The target, an MPN domain-containing protein from Cyanobacteriota, had this sequence: MLSLTPSQIEQLITQAQTCYPEECCGLLLGHNKTVREIWPTENTWTLEFSQGMPELLPPNPQAQSRHDRFAIAPTAILKAQKYARTQDLAIIGIYHSHPDHPAIPSEYDRVIAWDIYSYLILSVENQQVTTYRSWQLDGDRQFQEEPIQINS

The starting design, an 89-residue minibinder, had this one: SKYEKYKKRLKQLVKDFNSALEEEAEKDNPDIDESLKTFEKLAKQFKEFRKILKKEGDDAFDDFLNIAIFMEIMSIQMVEELKKERAKQ

Structure prediction before any mutation:
Amino acid sequence: MLSLTPSQIEQLITQAQTCYPEECCGLLLGHNKTVREIWPTENTWTLEFSQGMPELLPPNPQAQSRHDRFAIAPTAILKAQKYARTQDLAIIGIYHSHPDHPAIPSEYDRVIAWDIYSYLILSVENQQVTTYRSWQLDGDRQFQEEPIQINS
Amino acid sequence: SKYEKYKKRLKQLVKDFNSALEEEAEKDNPDIDESLKTFEKLAKQFKEFRKILKKEGDDAFDDFLNIAIFMEIMSIQMVEELKKERAKQ
């Protein structure tokens, strides 16, 4: 069960709506399944993935923009890890938005997923978040839904 | 089985990448040349594993192949960023 406050959910909603129609992304900092801080990151899906990597990724040439894909640079992860250590926190999850699609992981989401993290997905339809759901990979790398608890 | 062998190898390589990234985060003054060696080694290991999985030609390993490809990209991104930092010395 992933635990967030109403203020944290509002922060995620604001970012997802502001980034629409592109995918937003970022990291969840905390302990166990309790989120303490939201760490927004730039969606860095760029020409590097398009120019050098299409033959290395599963074939889906339509998914070549930040409208359908997200990426978090390893240097952004490194910066977040350094910050989290100063606060006695850890990275416990990743979030991103799905513009005009359900809050359900795509095949791309599964391929890039790290098995130790919660994956919070916000569905944004017409610039409004309509739902959000959290997911975890099981031992066979298949996403299973994780309940979300909103604590005041 | 060959499936379990590849699954175990992939899990270890991903663990090695995550550990390398966490260790890099713990350093106040990292040695850029040592960091480059670490992530260049990881990029090579994921590339070699990707090639092994591709030669199998068996779609039972497609998930392992896709993960190896993604992790190779992540490792190369770290190498490129570290090279940029070294050039600023």

The site on the target combined nonpolar side chains (F49, M53, P74, I77, L78, V111, I112 and W114) with charged ones (K82, R85, E107, R110, D115, D140 and R141). The binder met it with two helices. Helix 1 lay against the target's W114, L78, Q81, K82 and R85, while helix 3 reached from R110 across I112 and F49 to P74 and T75. All structures and effects on binding described here were computed, not measured.

Round 1 tried F17M/E26A/Q77N, and this variant was predicted to engage the target about as strongly as the starting design, which stayed the running best. The binder's M17 only grazed the target's W114, where F17 had packed. A26 still lay against target R85, and N77 kept target P74 but lost F49. These thinner contacts either mattered little or were offset by removing the glutamate.

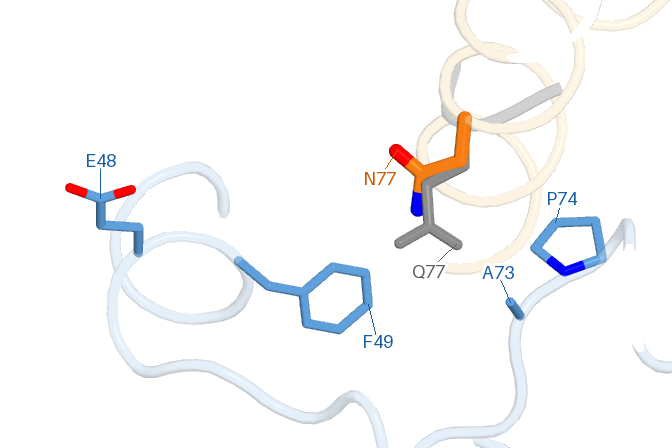
Q77N is shown near target F49 and P74, with the old side chain gray, the new one orange and target residues blue, as in all the close-ups. Dashes in these pictures mark polar contacts in a single prediction; only those that persist from model to model count as bonds in the text.

In round 2, D63Q/M74R was an affinity-reducing change in the prediction, and the variant had no reliable placement on the target. The binder's D63 had formed a salt bridge with target R110, though close to the like-charged E107, and its M74 had packed on target P74. Putting a charge against that nonpolar ring may have been costly, but the lost salt bridge could not be ruled out.

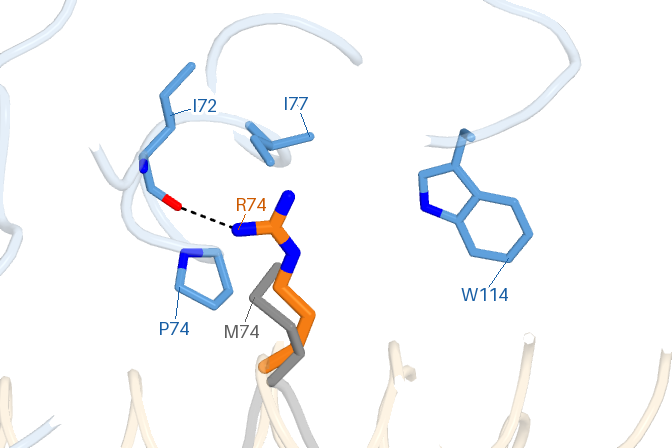
M74R is shown with target I72, P74, I77 and W114.

Under E26K/Q77K, in round 3, predicted affinity went up, and the variant became the running best. The binder's K77 packed on target F49 and P74, as Q77 had, while K26 made only glancing contact with target R85. Lysine's long hydrocarbon stem can cover nonpolar surface while its charge stays in water, but with no new contact, the source of the gain was unclear.

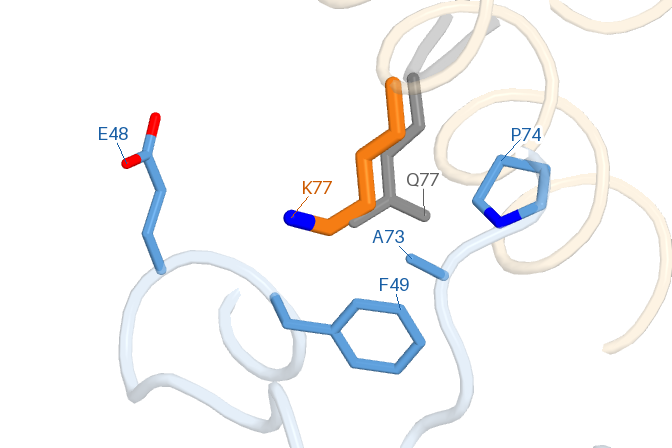
Q77K is shown with target E48, F49, A73 and P74.

Once N66M/M71L was made in round 4, the binder was expected to grip the target more loosely than the running best. Its M66 kept target V111 and added E55 and L56, and L71 packed on target W114 as M71 had. Elsewhere, binder K54 gained a salt bridge with target E55, I69 met that same residue, and E72 met target M53. The contacts did not explain the loss, a reminder that a broader interface need not be a better one.

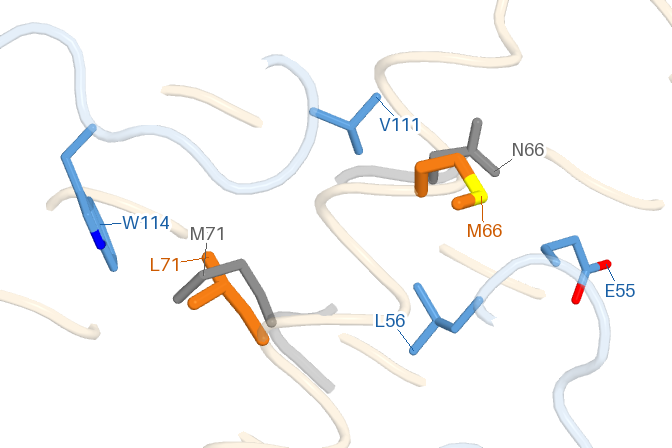
N66M/M71L is shown with target E55, L56, V111 and W114.

Round 5 made E24D alone, which the model suggested left the binder holding the target far less tightly. The binder's E24 had packed on target L78, and with D24 no dependable complex emerged. Aspartate keeps the charge but is one methylene shorter and less comfortable in a helix, so reach or helix stability probably mattered.

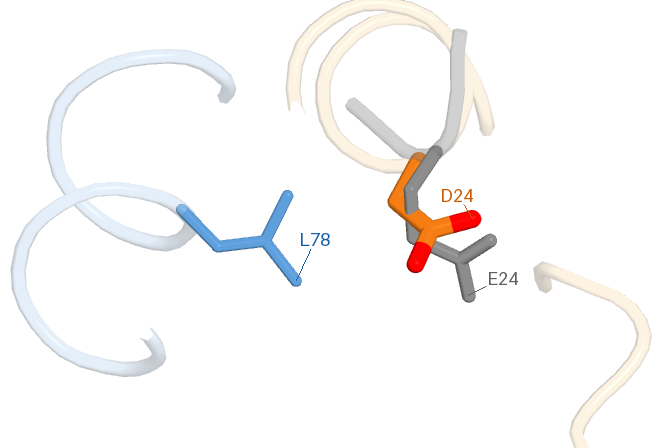
E24D is shown by target L78, with the variant laid onto the earlier design's pose.

Against the running best, round 6's F17M/E24R lost heavily on predicted affinity. The binder's F17 and E24 had rested on target W114 and L78, and the variant could not be placed with confidence. F17M had been part of a neutral set in round 1, so suspicion fell on E24R. Arginine has ample length, but its positive charge may have been unwelcome near target K82.

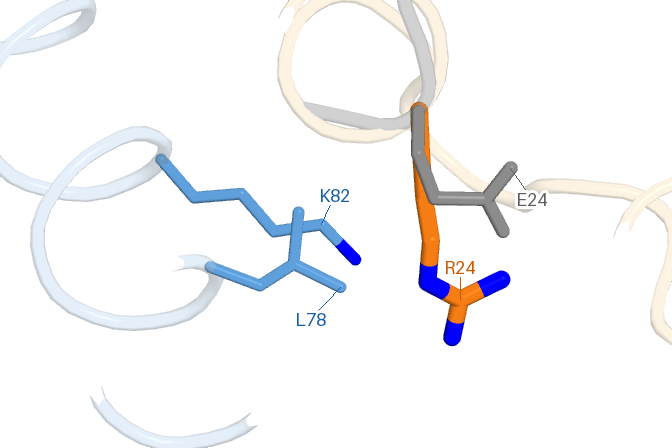
E24R is shown with target L78 and K82, with the variant laid onto the earlier design's pose.

The A25T/F70M/M78I variant of round 7 was predicted to engage the target far less strongly than the running best, and its position was uncertain. Binder A25 had packed on target Q81, F70 on target F49 and I112, and M78 on target P74 and T75. The mutations removed an aromatic ring and put two beta-branched side chains, which are bulky near the backbone, into helices. Any of them could have been responsible.

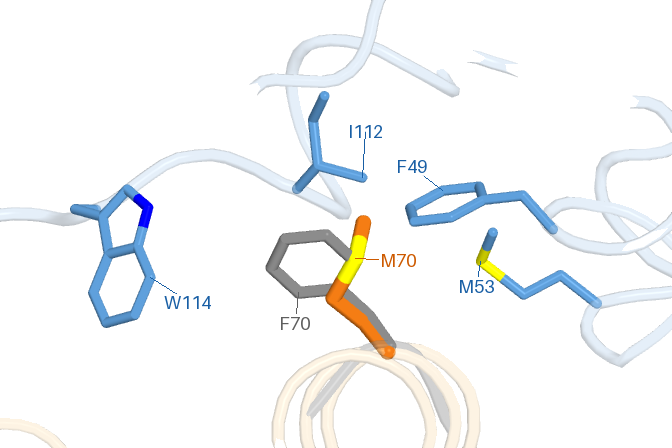
F70M is shown with target F49, M53, I112 and W114, with the variant laid onto the earlier design's pose.

In round 8, L21S/M74T sharply reduced modelled affinity. The binder's L21 had packed on target I77 and L78, whereas S21 made a hydrogen bond to target Q81 instead. T74 hardly reached target P74, which M74 had covered. One hydrogen bond was presumably poor payment for shrinking two hydrophobic side chains.

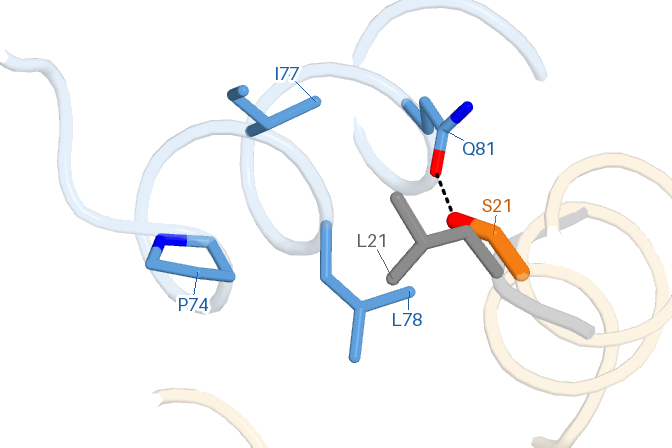
L21S is shown with target P74, I77, L78 and Q81.

Under A25L/D63N, in round 9, predicted affinity fell steeply, and no convincing bound arrangement was found. The binder's small A25 had sat against target Q81, where leucine may not have had room. N63 also gave up the charge that had paired with target R110, so the two effects could not be separated.

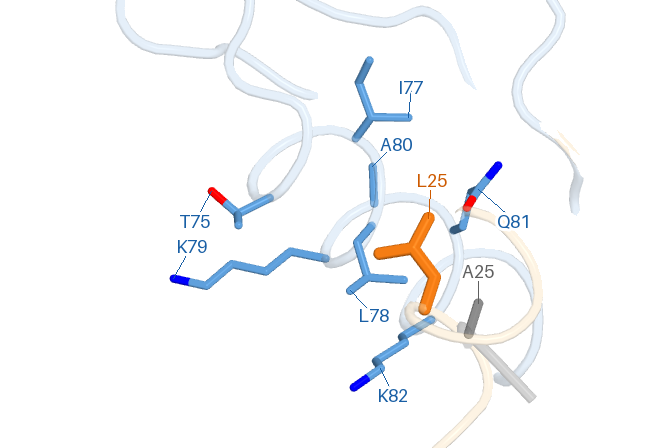
A25L is shown with target L78, Q81 and K82, with the variant laid onto the earlier design's pose.

With L21D/F70M/K77F made in round 10, the binder was expected to grip far more loosely than the running best, again without a trustworthy pose. Binder L21 had covered target I77 and L78, F70 target F49 and I112, and K77 target F49 and P74. A carboxylate facing two aliphatic side chains was a plausible culprit, although all three packing positions had changed together.

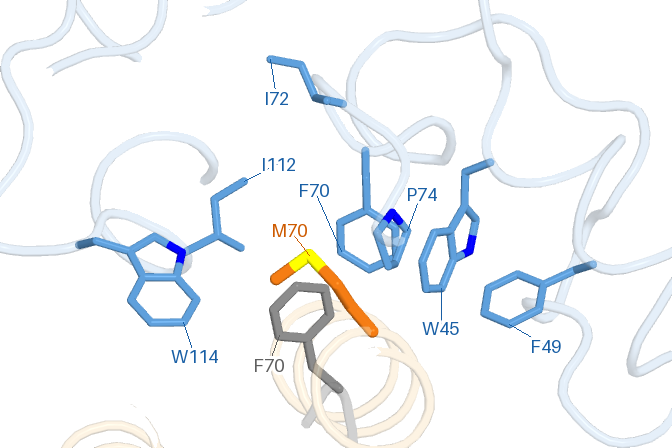
F70M is shown with target W45, F49, I112 and W114.

Round 11 made N18R alone, which by the model's estimate left the binder holding the target more tightly, and it was carried forward. The binder's N18 had packed only on target W114. R18 kept that contact, added target I116 and formed a salt bridge with target D115, while binder K7 gained one with target D140. Arginine seemed to suit this loop by offering both a long stem for packing and a positive tip for the acid.

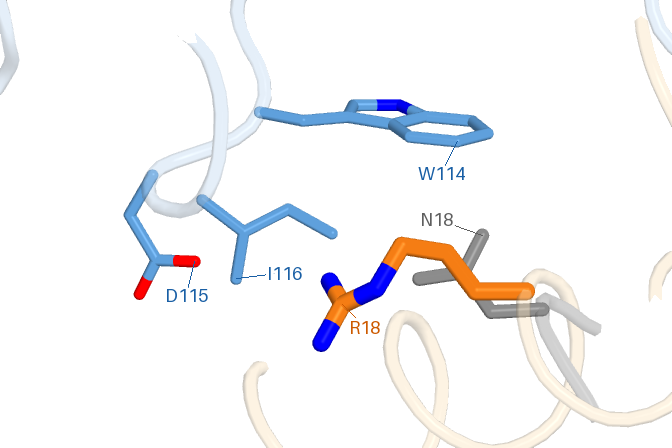
N18R is shown with target W114, D115 and I116.

Against the new running best, round 12's R18K/N66E/F70M lost by a wide margin on predicted affinity. The binder shifted on the target. Its K18 kept target W114 but traded D115 and I116 for hydrogen bonds to the backbone of I112 and A113. Binder E66 left target V111 for W45, P59 and a salt bridge with R69, and M70 kept target F49 but exchanged I112 for W45 and A71. Binder K7 swapped target D140 for E107, near the like-charged R110, and binder F17 lost target W114. The new contacts apparently did not make up for the old arrangement.

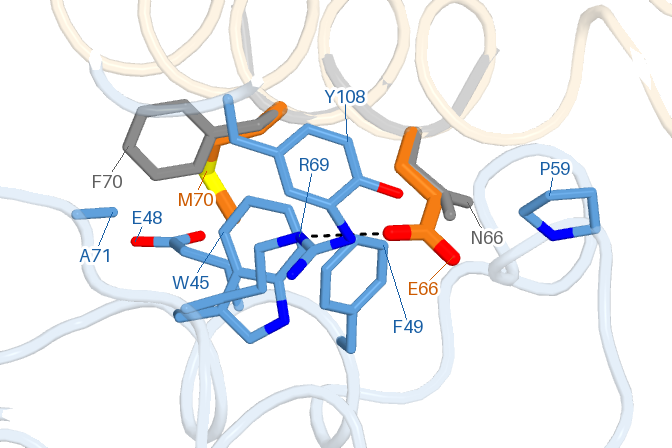
N66E/F70M is shown with target W45, F49, P59 and R69, with the old binder laid onto the new pose.

The M74Q variant of round 13 was predicted to engage the target less strongly than the running best. The binder's Q74 still packed on target P74, but with a polar amide in place of methionine's thioether. This single mutation suggested that the position needed nonpolar character as well as length, consistent with the earlier variants carrying arginine or threonine there.

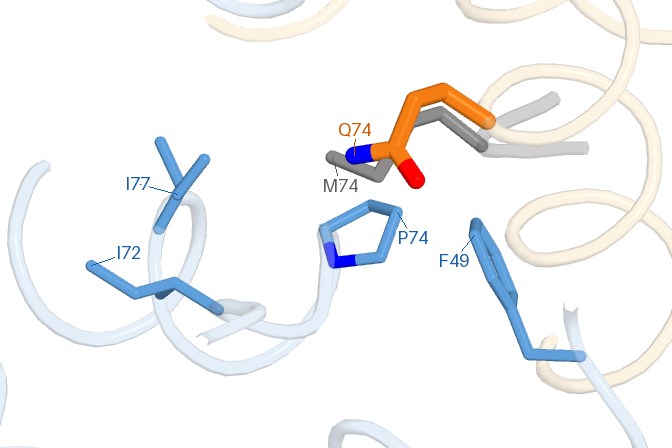
M74Q is shown with target F49, I72, P74 and I77.

In round 14, V14E/F70Y was computed to enhance affinity and became the running best. The binder's V14 had made no consistent contact, whereas E14 formed a salt bridge with target R141. Y70 kept an aromatic ring on target F49 and I112. Binder K11 also paired with target D115, and M71 packed on target W114. Adding charge pairs while preserving the ring was a likely explanation, though neither mutation was tested alone.

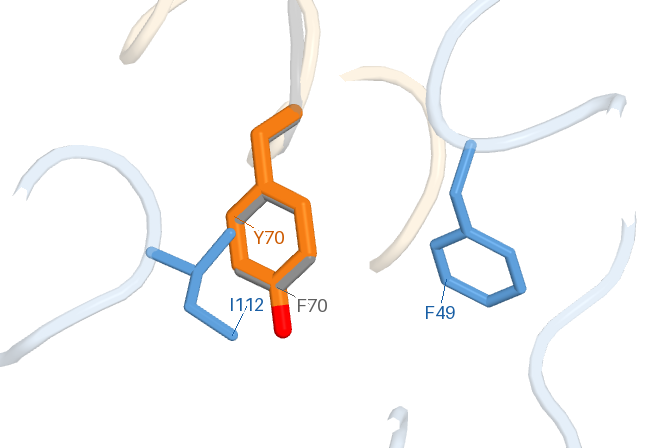
F70Y is shown with target F49 and I112.

Under E22A/L65I, in round 15, predicted affinity held roughly steady, and the running best stayed. Binder residue 22 only brushed target Q81 before and after, and residue 65 had no lasting target contact in either form. Both seemed too peripheral for these changes to matter.

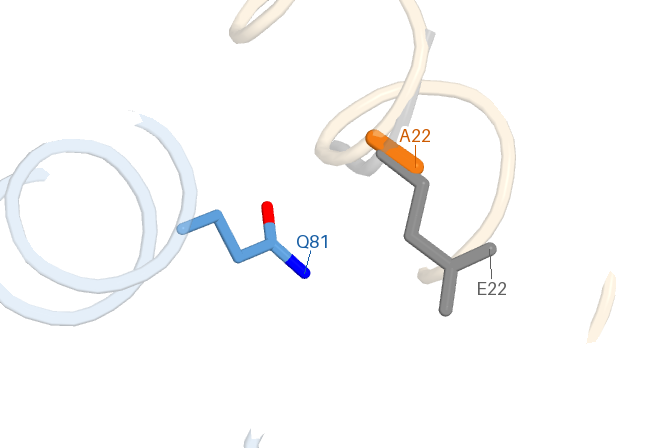
E22A is shown with target Q81.

Once I67V/E81H/L82Y was made in round 16, the binder was expected to grip more tightly than the running best, and all three mutations were kept. Its V67 just skimmed target V111 and R141, where I67 had packed, and H81 lay on target T75 as E81 had. Y82 lightly touched target L78, where L82 had lacked a steady contact, and binder M78 gained target T75. The end of helix 3 may have settled better, but these small differences singled out no one mutation.

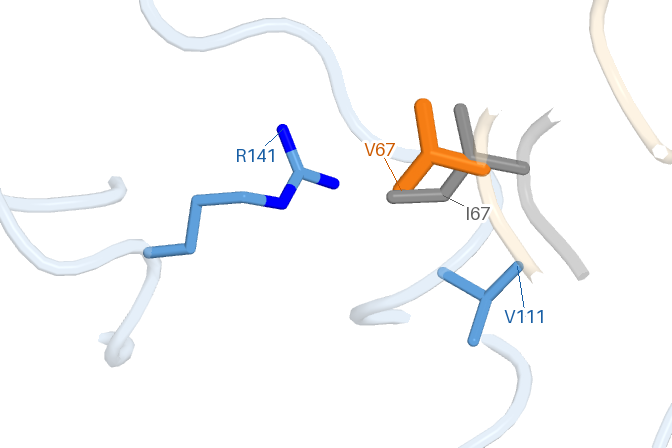
I67V is shown with target V111 and R141.

Round 17 tried E22A/D63L, which in the model left the binder holding the target about as tightly, so it was not kept. Binder A22 again just brushed target Q81. L63 lost the salt bridge with target R110, but escaped the repulsion from target E107 and packed on target R110 and R141. The salt bridge therefore looked replaceable, which suggested that the losses in rounds 2 and 9 might have owed more to M74R and A25L.

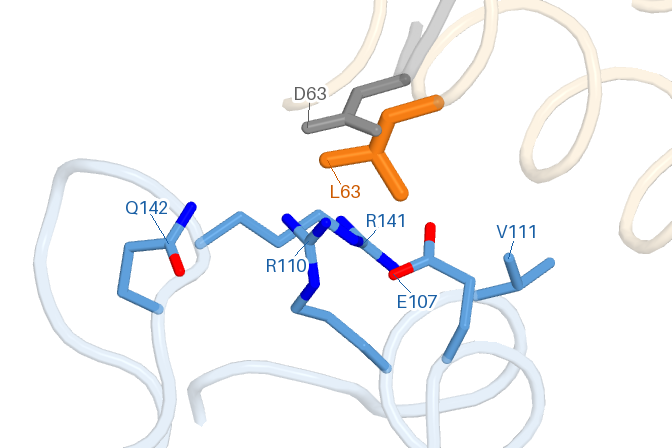
D63L is shown with target E107, R110, V111 and R141.

The best design overall came from round 16 and carried V14E/N18R/E26K/I67V/F70Y/Q77K/E81H/L82Y. It was predicted to bind far more strongly than the start, with a confidently modelled interface.

Its sequence was: SKYEKYKKRLKQLEKDFRSALEEEAKKDNPDIDESLKTFEKLAKQFKEFRKILKKEGDDAFDDFLNVAIYMEIMSIKMVEHYKKERAKQ

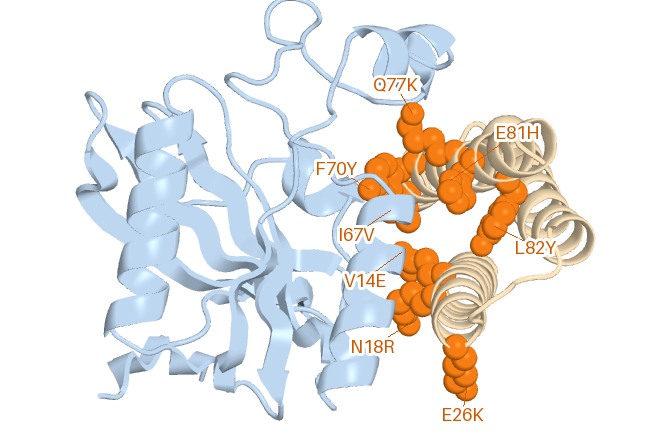
The whole final complex is shown with the target pale blue, the binder pale orange and the side chains that differ from the start as orange spheres.

For this target, the predictions favored a well-covered nonpolar center. That meant methionine at binder position 74 against target P74 and, on evidence from combined mutations, an aromatic ring at 70 against target F49 and I112, leucine at 21 against target I77, and a small residue at 25 against target Q81. Binder I73, K77 and M78 completed the packing around target F49 and P74, and F17 and M71 met target W114.

Around that center, the predictions favored long charged side chains: glutamate at binder position 24 on target L78, arginine at 18 on target W114 and I116, and probably glutamate at 14 opposite target R141. Binder K7 paired with target D140, though the salt bridges to target D115 were not evident in the final model. Binder positions 22, 63 and 65 tolerated some change. The changes to avoid were shortening or reversing the charge of binder E24, making 21 or 74 polar, and, less certainly, enlarging 25 or removing the ring at 70.